Student: The target is an HPt domain-containing protein from Desulfatirhabdium butyrativorans: MDFKTIAGNLGLDEEDIVEVAQLFIQTAPGELEKLAQAQRNMDAKLAAEAAHSIKGSSSTLGLDETAKLAQIVVKQGREKDLEGLKSSLPRLIQELQHTVASLSQQIKDRTG
The starting binder is a nanobody: EVQLVESGGGLVQAGGSLRLSCVASGIDFSVDDMAWYRQPPGNERDWVATIINDVKMYADSVKGRFTVSRDNAKNTLYLQMNSLEPEDTATYYCWDYTNLIWGQGTLVTVSS
Where do they meet?

Tutor: On a helical face of the target. Numbering each chain sequentially, the binder's CDR3 lies against target P29, L32, E33, A36, Q97 and V100, while CDR2 reaches I25, S104, I107 and K108. Framework residues Y37, W47 and W102 add contacts around target Q26, P29 and E33. All structures and changes in binding here come from prediction, not measurement.

Student: What does D54->E do in the binder's CDR2?

Tutor: Predicted binding is essentially unchanged. D54 only grazes target K108, and the longer glutamate finds no lasting partner, so an acid near that lysine is no guarantee of a salt bridge. The starting sequence remains the working design.

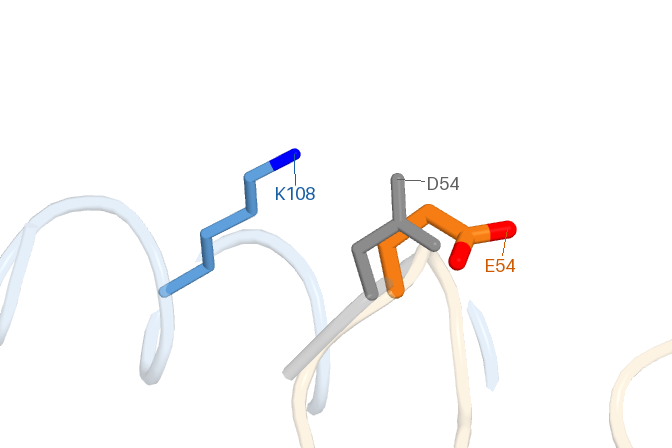
D54->E beside target K108, with the old side chain gray, the new one orange and target residues blue, as in all close-ups. The close-ups each come from a single predicted structure, whose polar contacts are dashed; only those that persist from model to model count as bonds in the text.

Student: And D33->I, in CDR1?

Tutor: That variant is predicted to bind much more weakly. Isoleucine rests against target A101, which the aspartate hardly reaches. But binder Y37 loses its hydrogen bond to the backbone of target Q26, and binder W95 loses contact with target E33. The local hydrophobic gain seems to disturb more valuable contacts elsewhere.

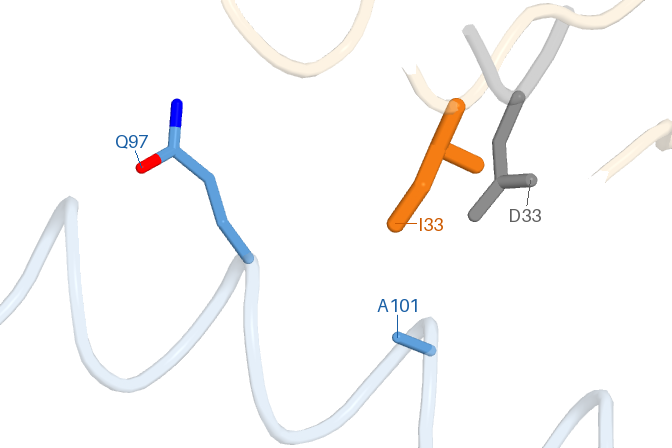
D33->I with target Q97 and A101.

Student: How does N53->D fare in CDR2?

Tutor: It is expected to hurt badly. N53 brushes target A101, Q105 and K108, whereas the aspartate keeps no steady contact, and binder M57 comes away from target I107. The new charge may shift the loop, though such light contacts hardly explain so large a loss.

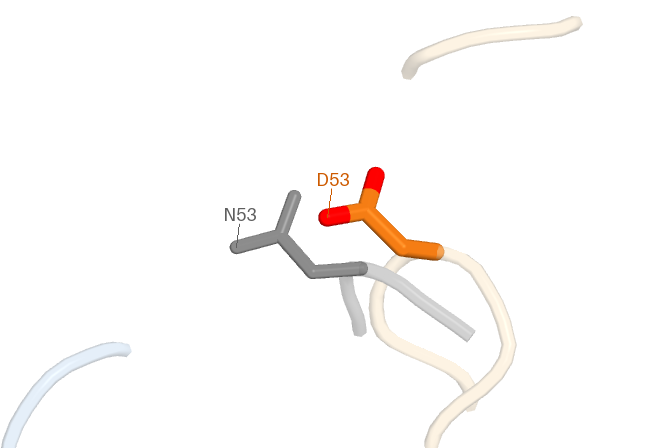
N53->D, with the old binder overlaid on the new pose and no target residue near enough to draw.

Student: What about Y97->N in CDR3?

Tutor: The prediction is far weaker binding. Y97 lies against target P29 and V100, and hydrogen-bonds to the backbone of target I25 and, through its own backbone, to target Q97. With asparagine the binder cannot be placed reliably, so the new contacts are unknown. A small polar group probably cannot cover the same nonpolar surface.

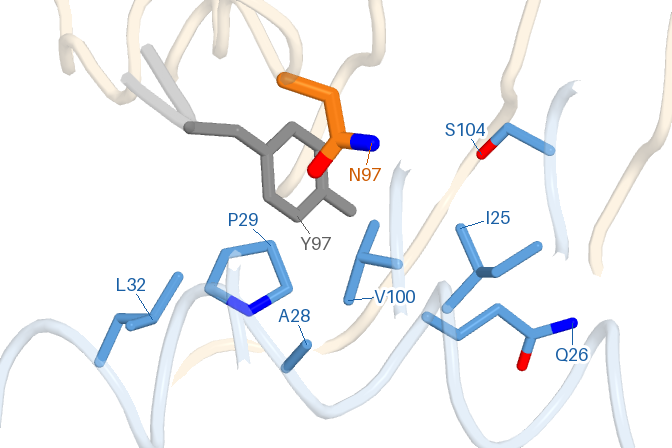
Y97->N among target I25, Q26, A28, P29, L32, V100 and S104.

Student: And Y97->P?

Tutor: This too is expected to hurt greatly, and the binding arrangement is again uncertain. Proline has no aromatic ring to lay on target P29 and V100. It also constrains the backbone and lacks an amide hydrogen, which could matter where the main chain bonds to the target.

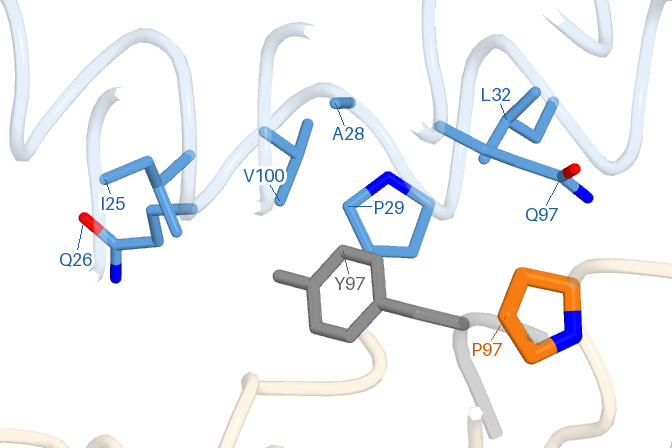
Y97->P among target I25, Q26, A28, P29, L32, Q97 and V100.

Student: What happens with M57->I in CDR2?

Tutor: The variant is predicted to bind much more tightly, and it becomes the working design. Methionine touches target I25 and I107, while isoleucine keeps I107 and trades I25 for S104 and K108. Its compact, branched shape may fit that helix better, including the hydrocarbon stem of the lysine.

The rest of the binder adjusts too. Y37 moves its hydrogen bond from the backbone of target Q26 to that of I25, and both D46 and the backbone of R45 gain hydrogen bonds to Q26. Binder I52 leaves target S104, and Y97 gives up its bond to I25. The benefit may come from this whole reseating.

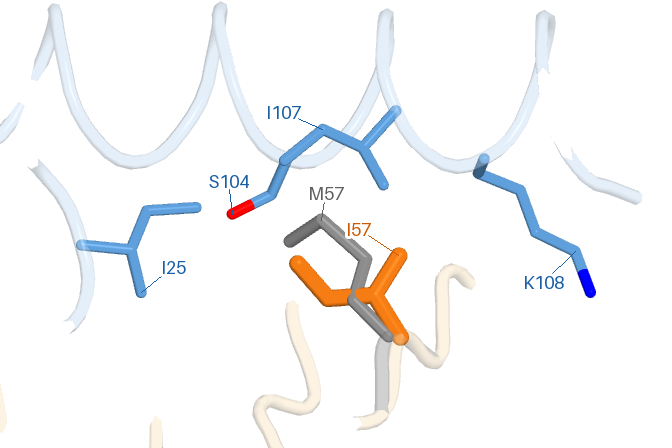
M57->I with target I25, S104, I107 and K108, the old binder overlaid on the new pose.

Student: On that working design, what does Y97->H do?

Tutor: It is predicted to weaken binding sharply. Y97 now sits against target P29, L32 and V100, with its backbone still bonded to Q97. Histidine yields no trustworthy model of the complex. Although aromatic, it is smaller and more polar, which presumably suits this hydrophobic patch poorly.

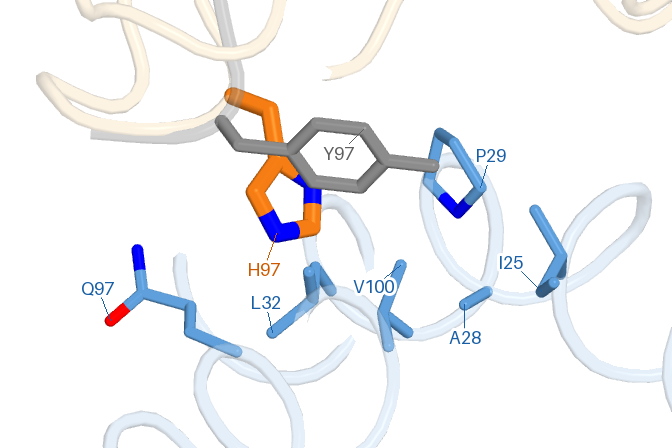
Y97->H among target I25, A28, P29, L32, Q97 and V100.

Student: And Y97->I?

Tutor: Much weaker binding is expected, with no clear placement on the target. Isoleucine is hydrophobic, so that property alone appears insufficient. Spanning target P29, L32 and V100 may take the reach and flat face of a large ring.

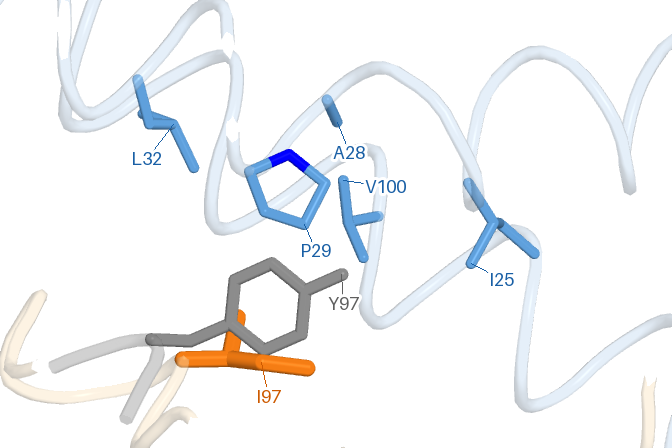
Y97->I with target I25, A28, P29, L32 and V100.

Student: How does Y97->N behave with I57 present?

Tutor: It is predicted to bind far more weakly here as well, and its position remains unresolved. The reseated interface seems to depend on the tyrosine's packing even without its hydrogen bond to target I25.

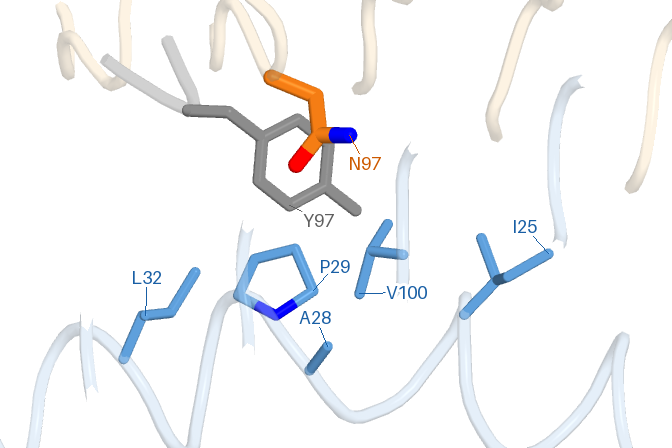
Y97->N in the I57 design, with target I25, A28, P29, L32 and V100.

Student: What about Y97->F?

Tutor: It is expected to hurt, though less than the other replacements. Phenylalanine keeps the contacts with target P29, L32 and V100 and the backbone bond to Q97, and the backbone of binder T98 gains a bond to Q97 too. That supports the ring as the main requirement, but the contacts don't explain why losing the hydroxyl costs anything.

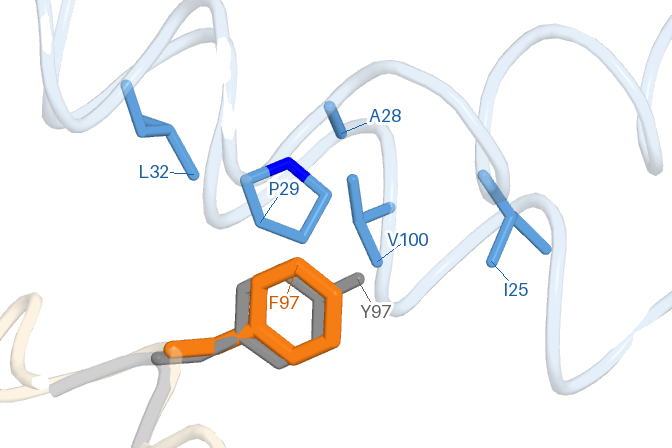
Y97->F with target I25, A28, P29, L32 and V100.

Student: What comes of V55->K in CDR2?

Tutor: The variant is predicted to bind much more weakly. Valine nestles against target Q105 and K108, and with lysine there is no dependable picture of the complex. A long, positively charged chain might both spoil that fit and repel K108.

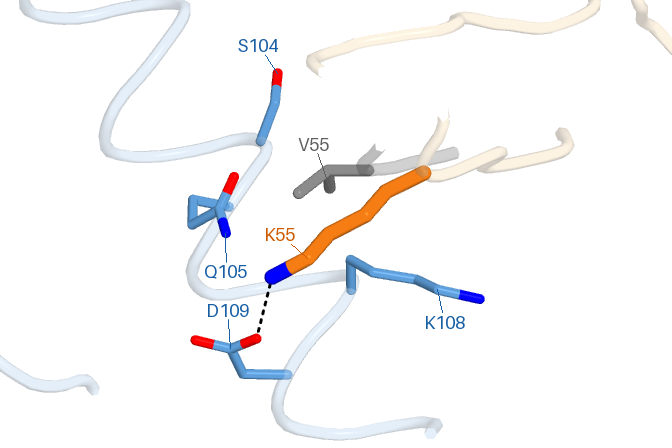
V55->K with target S104, Q105, K108 and D109.

Student: And T98->K in CDR3?

Tutor: That mutation is expected to help, and it joins I57 in the working design. Threonine and lysine both make only glancing contact with target Q97. Elsewhere, binder L100 gains contact with target I93, while binder D46 loses its hydrogen bond to Q26. The benefit may be indirect, through better seating of CDR3, since the lysine shows no salt bridge.

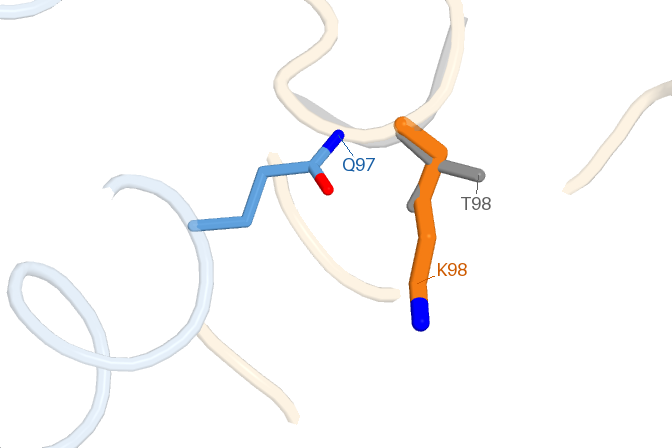
T98->K beside target Q97.

Student: What does I57->R do?

Tutor: Predicted binding becomes far weaker. Isoleucine's contacts with target S104, I107 and K108 disappear, and the binder sits in a different pose, with arginine against target Q22 and salt-bridged to E19. That charge pair apparently cannot make up for the original fit.

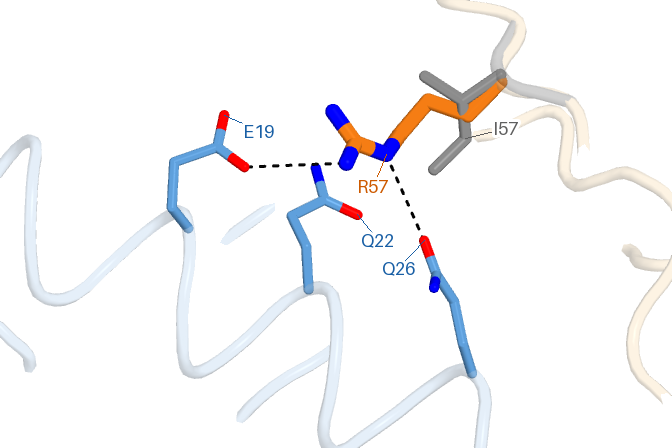
I57->R with target E19, Q22 and Q26, the old binder overlaid on the new pose.

Student: And K56->R, also in CDR2?

Tutor: It is expected to make no real difference, so the working design keeps K56. Both basic side chains merely skim target K108. Binder K63 loses a hydrogen bond to the backbone of target T111, at no evident cost.

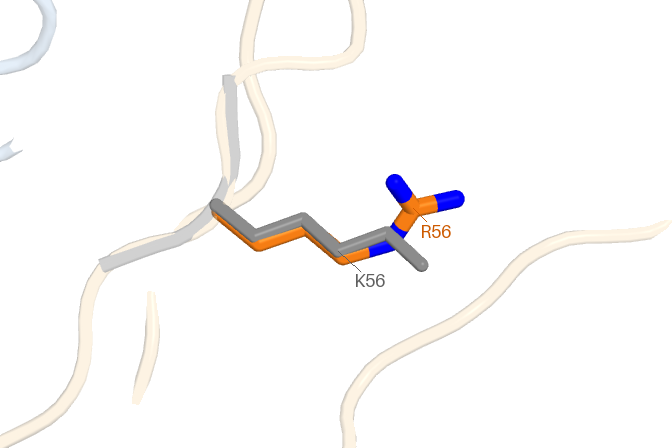
K56->R, with no target residue near enough to draw.

Student: How does L100->A turn out in CDR3?

Tutor: It is expected to hurt severely. Leucine spans target L32, A36 and I93, while alanine reaches only L32. Binder Y37 gains a hydrogen bond to the backbone of target Q26, but that seems poor compensation for uncovering a hydrophobic patch.

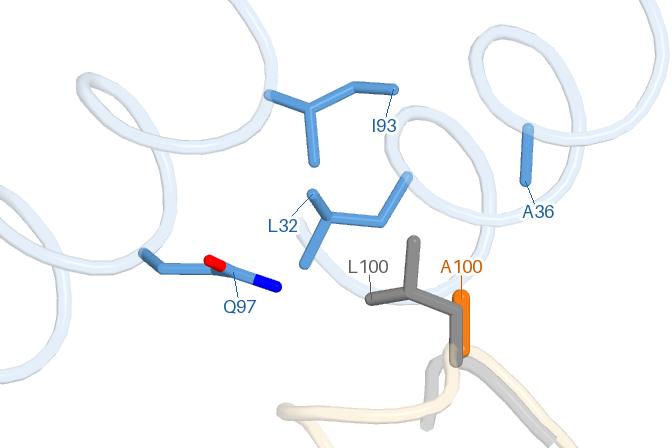
L100->A with target L32, A36, I93 and Q97.

Student: What about Y97->H with K98 beside it?

Tutor: Binding is once more predicted to be much weaker, and no convincing arrangement emerges. The neighboring lysine does not appear to relieve the need for a large ring against target P29, L32 and V100.

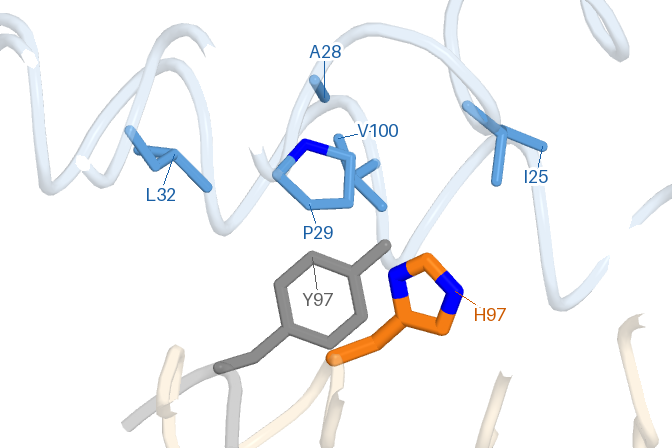
Y97->H in the K98 design, with target I25, A28, P29, L32 and V100.

Student: And I57->E?

Tutor: This variant is predicted to bind far more weakly. Glutamate leaves target S104, I107 and K108 to touch and hydrogen-bond with Q22. Several starting contacts return: binder Y37 bonds to the backbone of target Q26 in place of I25, Y97 bonds to the I25 backbone, and I52 meets S104. Target Q26 loses its packing with Y37 and its bond to the R45 backbone. Since both charges fare badly at position 57, nonpolar packing there is probably what counts.

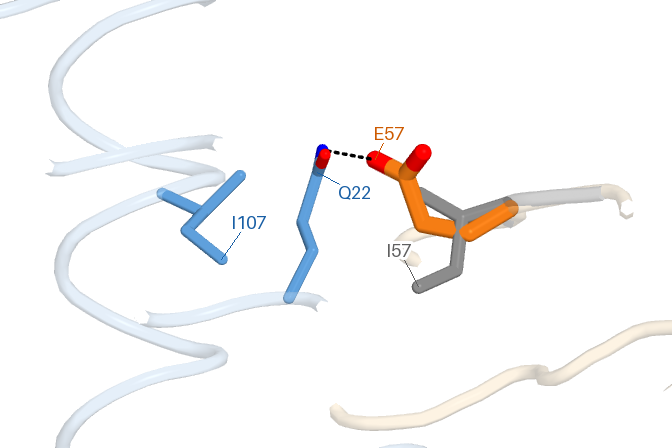
I57->E with target Q22 and I107, the old binder overlaid on the new pose.

Student: Which design comes out best overall?

Tutor: The one carrying M57->I/T98->K, which is predicted to bind much more tightly than the start, with a confidently modelled interface. Its sequence is: EVQLVESGGGLVQAGGSLRLSCVASGIDFSVDDMAWYRQPPGNERDWVATIINDVKIYADSVKGRFTVSRDNAKNTLYLQMNSLEPEDTATYYCWDYKNLIWGQGTLVTVSS

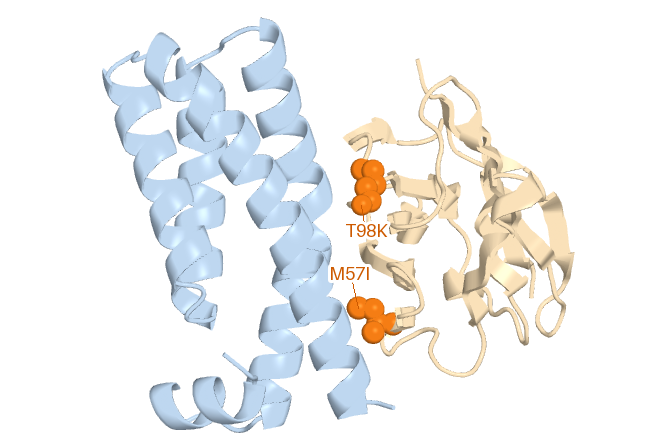
The final complex, with the target pale blue, the binder pale orange and the side chains that differ from the start as orange spheres.

Student: So what does this target want from a binder?

Tutor: The predictions favor well-fitted nonpolar packing in two areas. In CDR3, position 97 needs a large aromatic ring, preferably tyrosine, over target P29, L32 and V100, and position 100 needs leucine's reach across L32, A36 and I93. In CDR2, isoleucine at 57 suits target S104, I107 and K108, with valine at 55 against Q105 and K108.

Binder Y37, R45 and W47 gather around target I25 and Q26, and W95 and W102 around P29 and E33, although no variant tests them directly. Lysine is favored over threonine at 98, and positions 54 and 56 tolerate the charge-preserving swaps tried.

The predictions argue against smaller side chains at 97 or 100, either charge at 57, lysine at 55, aspartate at 53 and isoleucine at 33. A new hydrogen bond or salt bridge is not expected to pay off here if it costs the hydrophobic fit.